An aspartate on an exposed loop, with an arginine nearby, gave this site a charged edge beside a stretch of largely nonpolar strands. The target was a bacterial EfeO-type cupredoxin-like domain-containing protein, and the binder a helical miniprotein of 66 residues.

Target: MRRLLLGAAVAAALLAACGGEEAPPAVGTPVTSATIRALPGLRFDQRQLTVAAGQAITVVLDNQEQGVPHNFTVWRDRTMQERIAGSDDCTGPCQEAVVVPPLPAGRYYFNCTIHPAEMRGDYIVR

Starting binder: GEKFSNEDDLIFYLLVKRFIRGEKISPSEKKQILKEIKKYLKKNPKMLSYFPPEYRKIILKEIAKL

Predicted starting complex, target first:
């Protein structure tokens, strides 16, 4: 289907920090560690992570969806032909860590490999 | 602060768990995890004191190979 609803409701949380304004690009330092939560309904709480280039990045998966297995996996791109790093699977409530190796600046992809259609997003390295 | 130390303790625990018990993990991922564990231990060597001795032996042995 066309990308009519990809942007979901504009919650203005993290995704809308600088959107729609002609002012300078979003401010915000790329992080060197992050937590992403899996929530009831096969959802990540973030559709994008922005991380520092050239450093190893620790991502914690916090699976809050009781009774449902999830993981967090980073790929070169949406074709999922080149896996970069991923967490173990865990059935919520649980936590797992993954260390993503240093990457050049660019757009990468993350998902839950168990629920790839529902749980995915951009892993932005800059 | 103390909140910073608690978060570091959680991350360190998860990294050690991933290193020791992880599945579907490549050799290069495992090495990267070990490098991160080493960084935490340089800041606070006591982080290993709450792990069973067998885990401590494994981690220290592997760090020595870096």
């Amino acid at each position: 289907m066309r990308r009519l609803l990809l942007g979901a409701a504009v919650a203005a949380a993290l995704l809308a920090a600088c959107g729609g304004e002609e002012a300078p690009p979003a401010v915000g330092t790329p992080v060197t560690s992050a937590t992403i939560r899996a929530l009831p309904g096969l959802r990540f709480d973030q559709r994008q992570l922005t991380v520092a280039a050239g450093q190893a990045i620790t991502v914690v998966l916090d699976n809050q969806e009781q009774g449902v297995p999830h993981n967090f996996t980073v790929w070169r791109d949406r074709t999922m032909q080149e896996r970069i790093a991923g967490s173990d699977d865990c059935t919520g409530p649980c936590q797992e860590a993954v260390v993503v190796p240093p990457l050049p600046a660019g757009r990468y992809y993350f998902n839950c490999t168990i629920h790839p259609a529902e749980m995915r997003g951009d892993y932005i390295v800059r | 602060g103390e909140k910073f130390s608690n978060e570091d303790d959680l991350i360190f625990y998860l990294l050690v768990k991933r290193f020791i018990r992880g599945e579907k993990i490549s050799p290069s991922e495992k090495k990267q995890i070990l490098k991160e564990i080493k960084k935490y231990l340089k800041k606070n060597p006591k982080m290993l004191s709450y792990f069973p001795p067998e885990y401590r032996k494994i981690i220290l042995k592997e760090i020595a190979k870096l």

All structures and outcomes here came from prediction, not measurement, and real binding may differ.

The binder's first helix lay along the target's Gln95 to Ala97 and reached that aspartate, Asp88. Its second helix covered the target's Ala85, Val99 and Pro101, and the connecting loop passed the target's Arg83. Every mutation below was made in the binder, on the best design so far.

## Trial 1: R18H, E36K

In the first helix, the binder's Arg18 formed a salt bridge with the target's Asp88 but sat near the like-charged Arg83. In the second, Glu36 rested on the target's Val99. According to the prediction, R18H with E36K made the binder better at holding the target, and both were kept.

His18 hydrogen-bonded to Asp88 and retained a bond to the target's Gly86 backbone, without the charge conflict. Lys36 added contact with the target's Ala56, and the binder's Leu15 settled onto Ala97 and Val99. Either mutation could have been responsible.

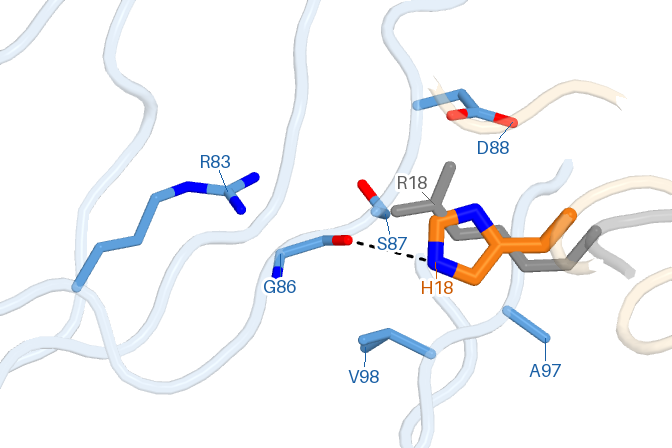
R18H near the target's Arg83, Gly86 and Asp88, with the old side chain gray, the new one orange and target residues blue. In every panel, a dashed line is a polar contact in that particular model; some don't hold up in repeat predictions, and the text doesn't count them.

## Trial 2: E7R, L10M, Q32A, Y55S

The binder's Glu7 and Tyr55 had no steady contacts, Leu10 grazed the target's Gln95, and Gln32 lay against Ala56, Val99, Pro101 and Pro102. Predicted binding after these mutations was better than that of the best design so far, and all were carried forward.

Arg7 hydrogen-bonded to the target's Thr35, Met10 packed against Gln95, Ala32 touched only Val99, and Ser55 stayed uninvolved. A firmer hold by the first helix may have contributed.

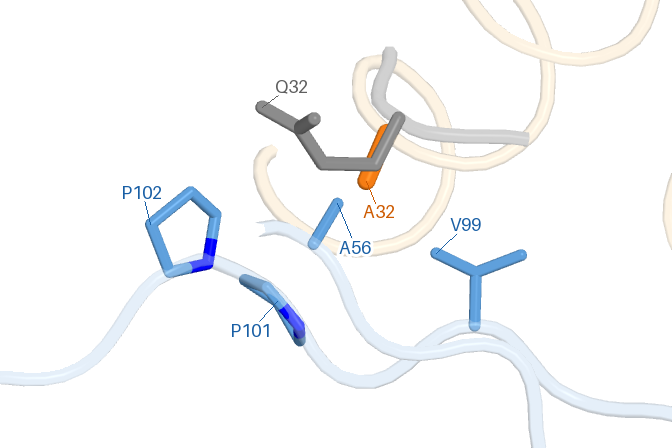
Q32A beside the target's Ala56, Val99, Pro101 and Pro102.

## Trial 3: L14I, L15D, A32P

The binder's Leu14 and Leu15 together covered the target strand from Gln95 to Val99, and Ala32 touched Val99. These mutations were predicted to make it bind far worse, and were dropped.

No reliable complex emerged. Aspartate probably put a charge against nonpolar surface, and proline may have disrupted the second helix.

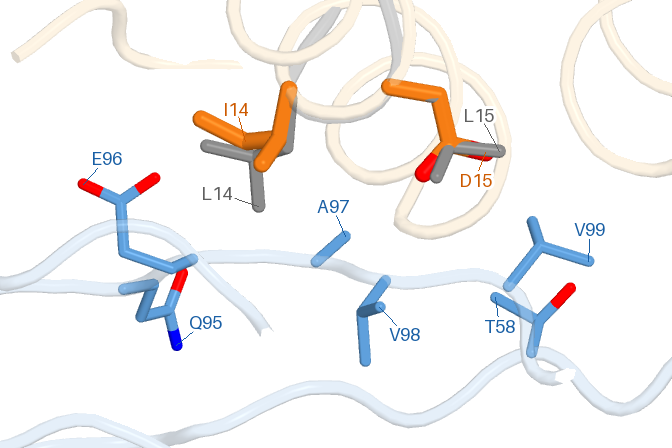
L14I and L15D superimposed on the earlier pose, along the target's Gln95 to Val99.

## Trial 4: M10Y, H18E, K24W

The binder's Met10 lay on the target's Gln95, His18 bonded to Gly86 and Asp88, and the backbone of Lys24 bonded to Arg83. Given these mutations, computed binding dropped sharply, and none was kept.

The binder's placement became uncertain. Repulsion between Glu18 and the target's Asp88 was plausible, though the new aromatic rings could also have interfered.

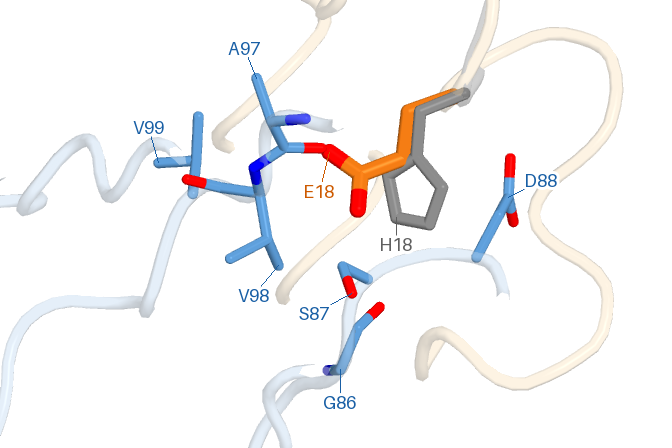
H18E overlaid on the earlier pose, near the target's Gly86, Ser87 and Asp88.

## Trial 5: E23V, A32R

The binder's loop residue Glu23 only brushed the target's Arg83 and Asp88, while Ala32 sat on Val99. The pair left the binder much worse at holding the target in the prediction, and was discarded.

No trustworthy pose was found. Glutamine had fitted at position 32, so arginine's charge or extra length may have mattered, but Val23 could not be excluded.

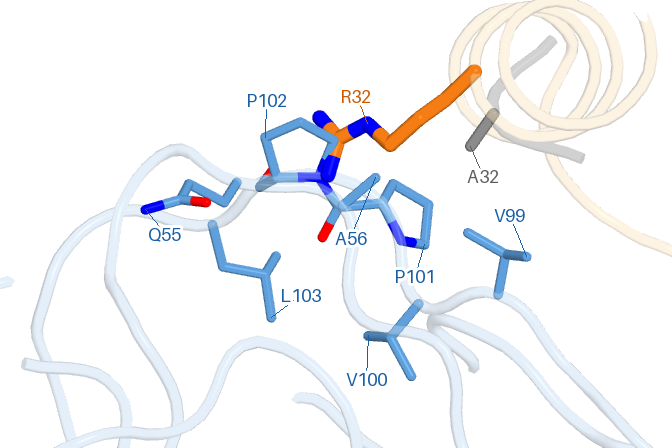
A32R laid onto the earlier pose, by the target's Ala56, Val99 and Pro101.

## Trial 6: L14M, K24W, E29R

The binder's Leu14 covered the target's Gln95 to Ala97, and the Lys24 backbone bonded to Arg83. Glu29 paired with Arg83, bonded to Gly86 and touched Ile84, Ala85 and Pro101. Modelled binding afterward was far worse than that of the best design so far, which stood.

The complex could not be placed reliably. Reversing the charge at position 29 may have turned attraction to the target's Arg83 into repulsion.

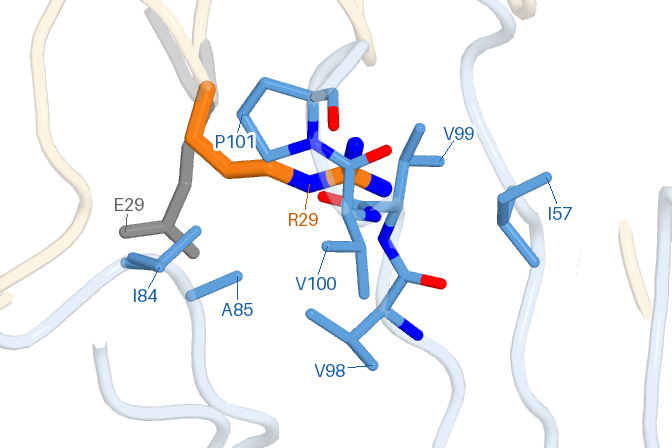
E29R superimposed on the earlier pose, near the target's Ile84, Ala85 and Pro101.

## Trial 7: L14I, L15M, E23R, K24R

The binder's Leu14 and Leu15 lined the target's Gln95 to Val99 strand, while Glu23 and Lys24 lay by Arg83. These conservative helix changes and loop arginines were predicted to make it bind far worse, and were rejected.

Ile14 and the loop kept their contacts, but Met15 lost the target's Ala97 and Val98, and the binder's Lys17 lost its salt bridge to Glu96. Side-chain shape, beyond hydrophobicity alone, seemed to matter along this strand.

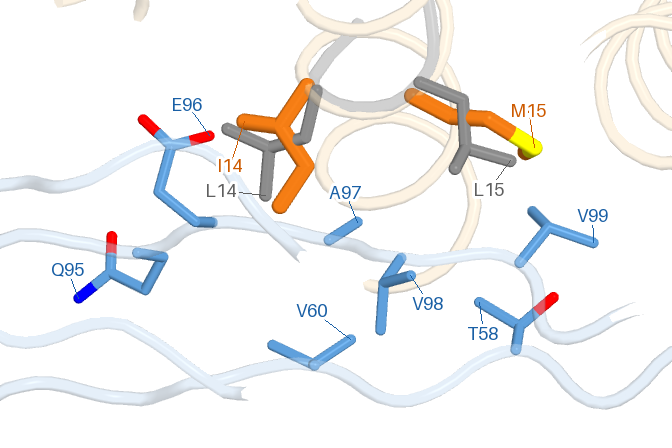
L14I and L15M against the target's Gln95 to Val99.

## Trial 8: S5K, I33T, K36V

The binder's Ser5 had no steady contact. Ile33 and Lys36 both lay on the target's Val99, and Lys36 also bonded to the Ala56 backbone. With these mutations, predicted binding rose, and all were adopted.

Thr33 and Val36 stayed on Val99, perhaps fitting it more compactly, and Lys5 remained free. The binder's Lys17 gained a salt bridge to the target's Asp88, while Glu29 lost its links to Arg83, Gly86 and Pro101.

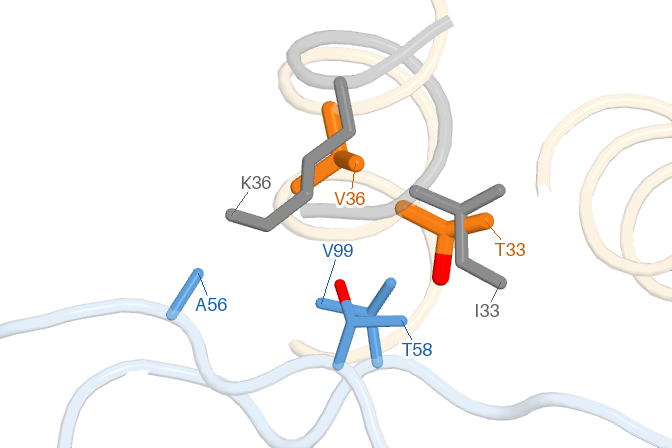
K36V and I33T near the target's Ala56, Thr58 and Val99.

## Trial 9: K17R, E23K

The binder's Lys17 bridged the target's Asp88 and Glu96, and Glu23 skimmed Arg83 and Asp88. According to the prediction, the pair made the binder no better or worse at holding the target, so it was not kept.

Arg17 paired only with Glu96, which apparently sufficed, and Lys23 remained peripheral.

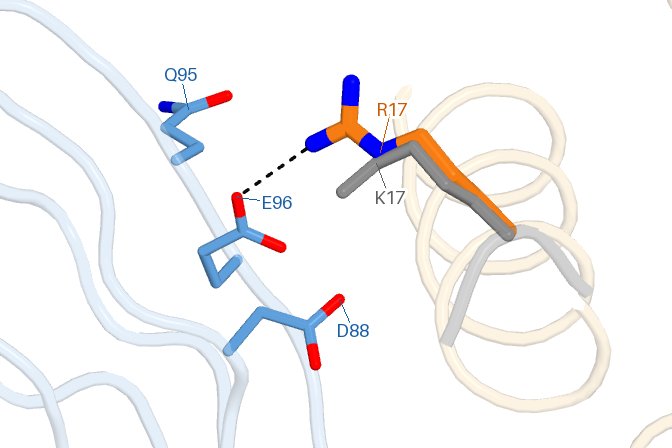
K17R near the target's Asp88, Gln95 and Glu96.

## Trial 10: E2I, K17R, K24G

The binder's Glu2 had no steady partner, Lys17 paired with the target's Asp88 and Glu96, and Lys24 leaned on Arg83. Computed binding afterward was on par with the best design so far, which stayed.

Arg17 held Glu96 while the binder's Arg21 took up Asp88, and Ile2 stayed free. Gly24 reached Arg83 through its backbone, suggesting that no side chain was needed there.

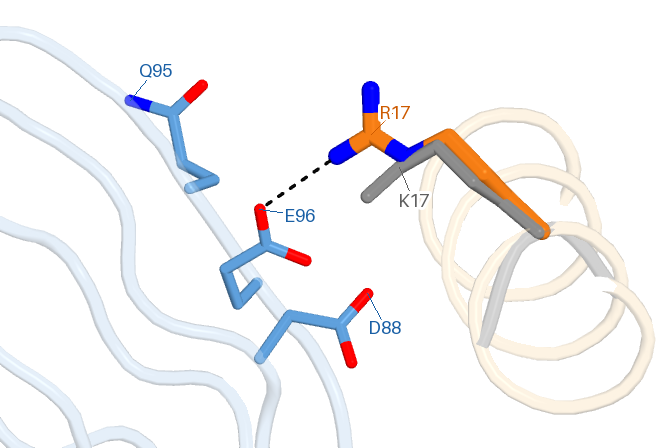
K17R beside the target's Asp88 and Glu96.

## Trial 11: S28I, R56Q

The binder's Ser28, in the second helix, touched the target's Pro101, while its Arg56 had no steady contact. The mutations were predicted to make it bind far worse, and were dropped.

Ile28 still touched Pro101 and Gln56 stayed uninvolved, but the binder's Lys17 and His18 loosened their contact with the target's Asp88. The branched isoleucine may have shifted the binder, though the contacts poorly explained so large a loss.

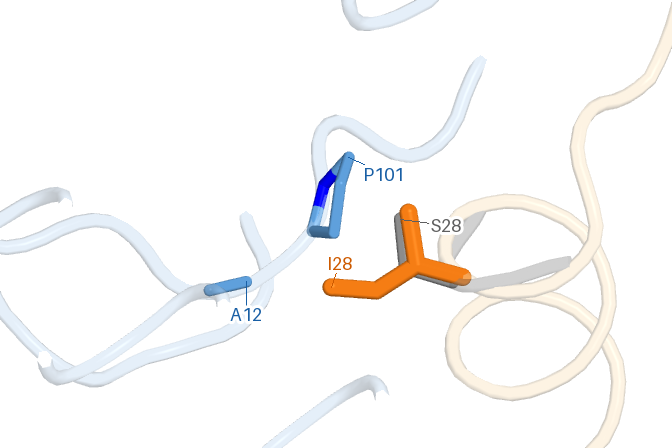
S28I near the target's Pro101 and Ala12, with the old binder laid onto the new pose.

## Trial 12: H18D, G22R, E29H, V36F

The binder's His18 bonded to the target's Gly86 and Asp88, Gly22 grazed Asp88, Glu29 touched Ala85, and Val36 touched Val99. Given these mutations, modelled binding fell steeply, and none was retained.

Asp18 now lay near the target's acidic Asp88 and Glu96, and Arg22 near its basic Arg83. These repulsions probably outweighed the added packing of His29 on Val98 and Phe36 on Thr58.

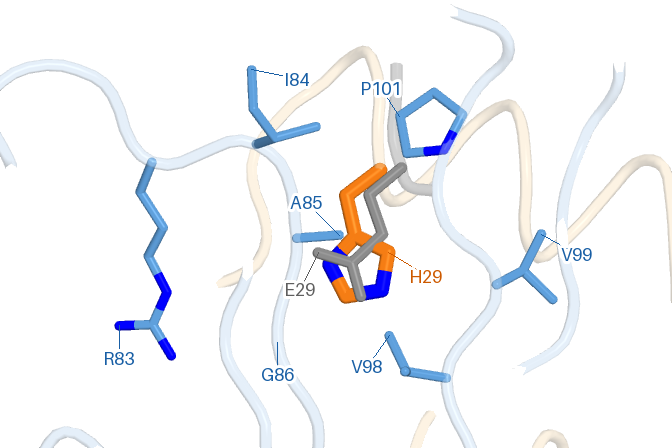
E29H near the target's Arg83, Ala85 and Val98.

## Trial 13: H18R, S28I, K61R

The binder's His18 held the target's Asp88 loop, Ser28 touched Pro101, and Lys61 had no steady contact. In the prediction, this set made the binder far worse at holding the target, and it was set aside.

No dependable pose resulted. Ile28, shared with trial 11, was a suspect, although it was never tested alone.

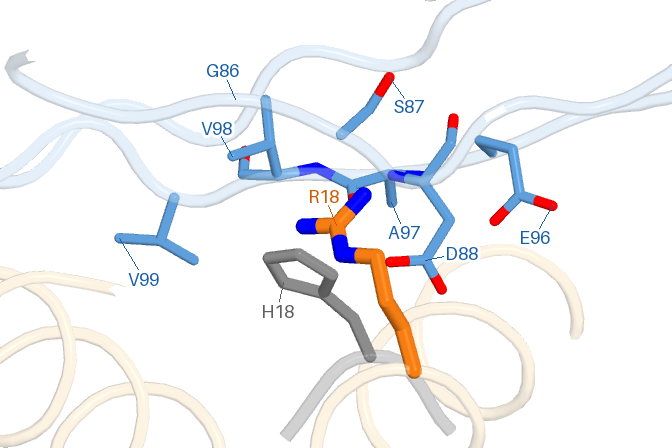
H18R overlaid on the earlier pose, near the target's Gly86, Asp88 and Glu96.

## Trial 14: R7L, K17Y, G22N

The binder's Arg7 bonded to the target's Thr35, Lys17 paired with Asp88 and Glu96, and Gly22 brushed Asp88. Predicted binding afterward was far below that of the best design so far, which remained.

The binder had no convincing placement. Leucine could not supply the hydrogen bond, nor tyrosine the positive charge, and either loss may have hurt.

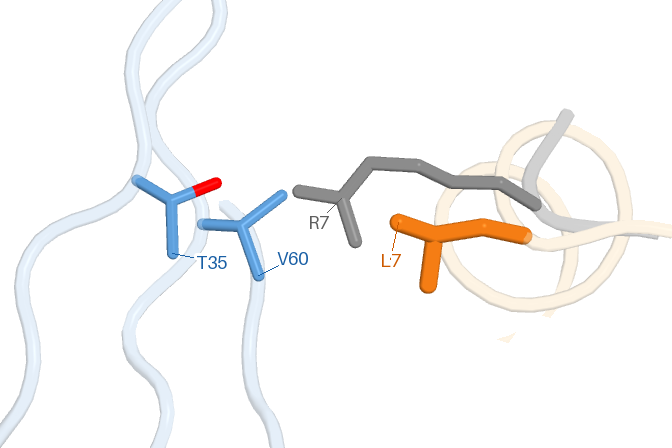
R7L superimposed on the earlier pose, by the target's Thr35 and Val60.

## Trial 15: E2G, R7F, E29A

The binder's Glu2 was free, Arg7 bonded to the target's Thr35, and Glu29 lay on Ala85. These mutations were predicted to make it bind worse, and were not kept.

Phe7 moved onto the target's Val60, Ala29 touched Pro101, and Gly2 stayed free. The new nonpolar contacts apparently did not make up for those lost.

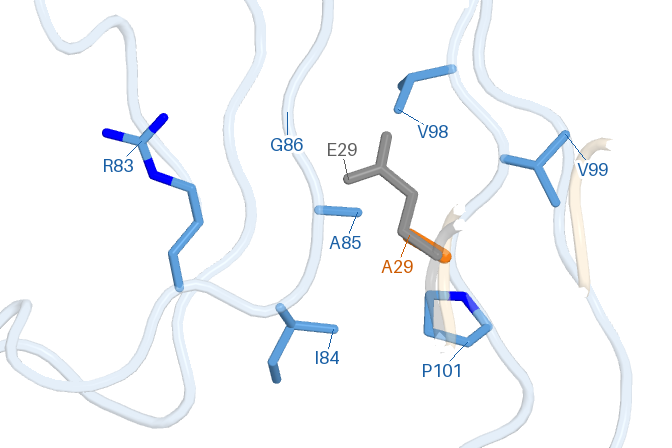
E29A near the target's Ala85, Val99 and Pro101.

## Trial 16: R7K, H18D, K24F, E29Q

The binder's Arg7 engaged the target's Thr35, His18 the Asp88 loop, Lys24 Arg83, and Glu29 Ala85. With these mutations, computed binding dropped heavily, and they were discarded.

The pose was unresolved. As in trials 4 and 12, an acid at position 18 may have repelled the target's Asp88.

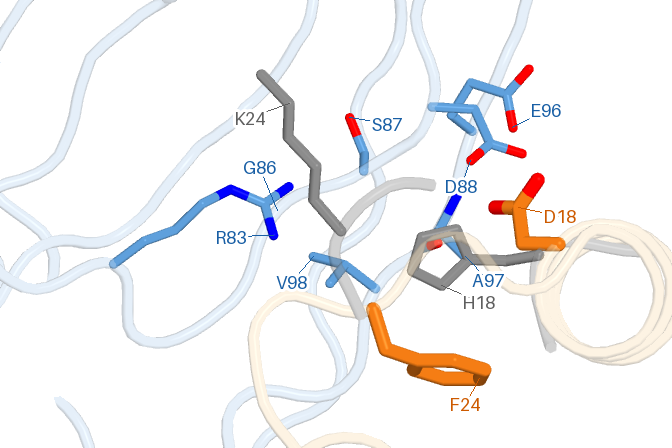
H18D and K24F laid onto the earlier pose, near the target's Arg83, Gly86 and Asp88.

## Trial 17: E2I, H18R, S28E

The binder's Glu2 had no steady contact, His18 bonded to the target's Gly86 and Asp88, and Ser28 touched Pro101. According to the prediction, the set left the binder about as good at holding the target, and it was not adopted.

Arg18 replaced Lys17 as the salt-bridge partner of Asp88, though it again approached the target's Arg83. Glu28 only skimmed Pro101, and Ile2 stayed free. Arginine therefore seemed tolerable at position 18, strengthening the suspicion of Ile28 in trial 13.

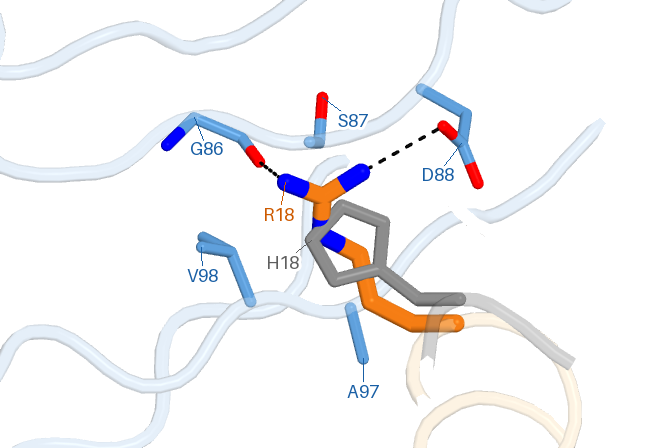
H18R beside the target's Gly86, Ser87 and Asp88.

## Trial 18: E23K, K31R

The binder's Glu23 lay at the fringe of the target's Arg83 and Asp88, and Lys31 had no steady contact. Predicted binding afterward matched that of the best design so far, which was retained.

Neither new side chain engaged the target any further, a likely reason for the indifference.

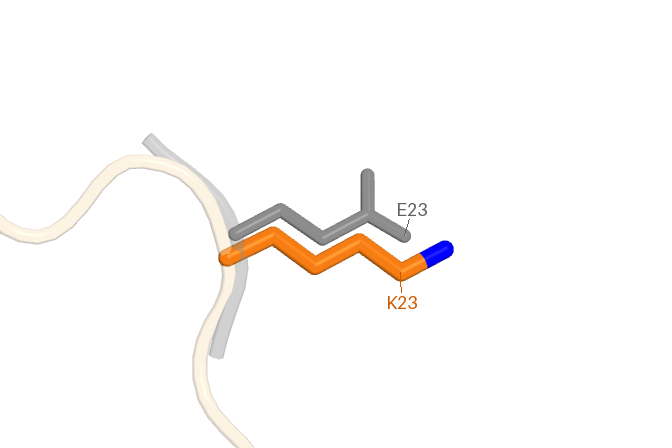
E23K, with no target residue close enough to be drawn.

## What the target wanted

The overall best design came from trial 8 and carried S5K, E7R, L10M, R18H, Q32A, I33T, E36V and Y55S relative to the start. It was predicted to bind far better than the starting design, with a confidently modelled interface.

Final binder: GEKFKNRDDMIFYLLVKHFIRGEKISPSEKKATLKVIKKYLKKNPKMLSYFPPESRKIILKEIAKL

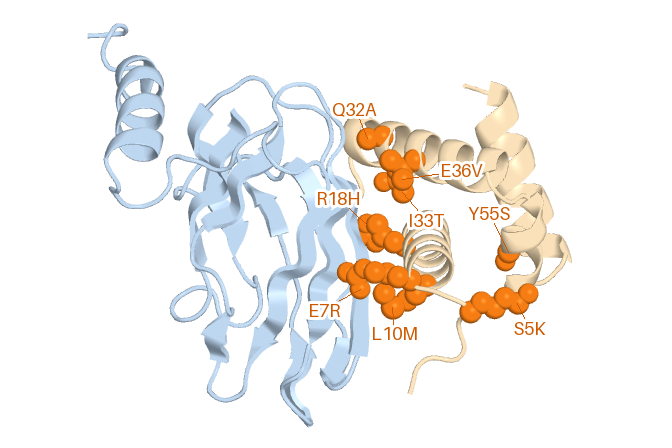
The final complex, with the target pale blue, the binder pale orange and side chains that differ from the start as orange spheres.

The predictions favored a nonpolar face on the binder's first helix: Met10 on the target's Gln95, Ile11 on Val60, and leucines at 14 and 15 along Gln95 to Val99. Around it they favored Arg7 for the target's Thr35, lysine or arginine at 17 for Glu96, and histidine or arginine at 18 for Gly86 and Asp88. On the second helix, they favored compact Ser28, Ala32, Thr33 and Val36 over the target's Pro101 and Val99, with Glu29 retained by Ala85. Binder positions 2, 23 and 31 appeared tolerant.

Because mutations always came in groups, the cautions remained inferences. The predictions argued most consistently against an acid at binder position 18, isoleucine at 28, aromatic residues at 24, and replacing Arg7, Leu14, Leu15 or Glu29. Proline or arginine at 32 also looked best avoided.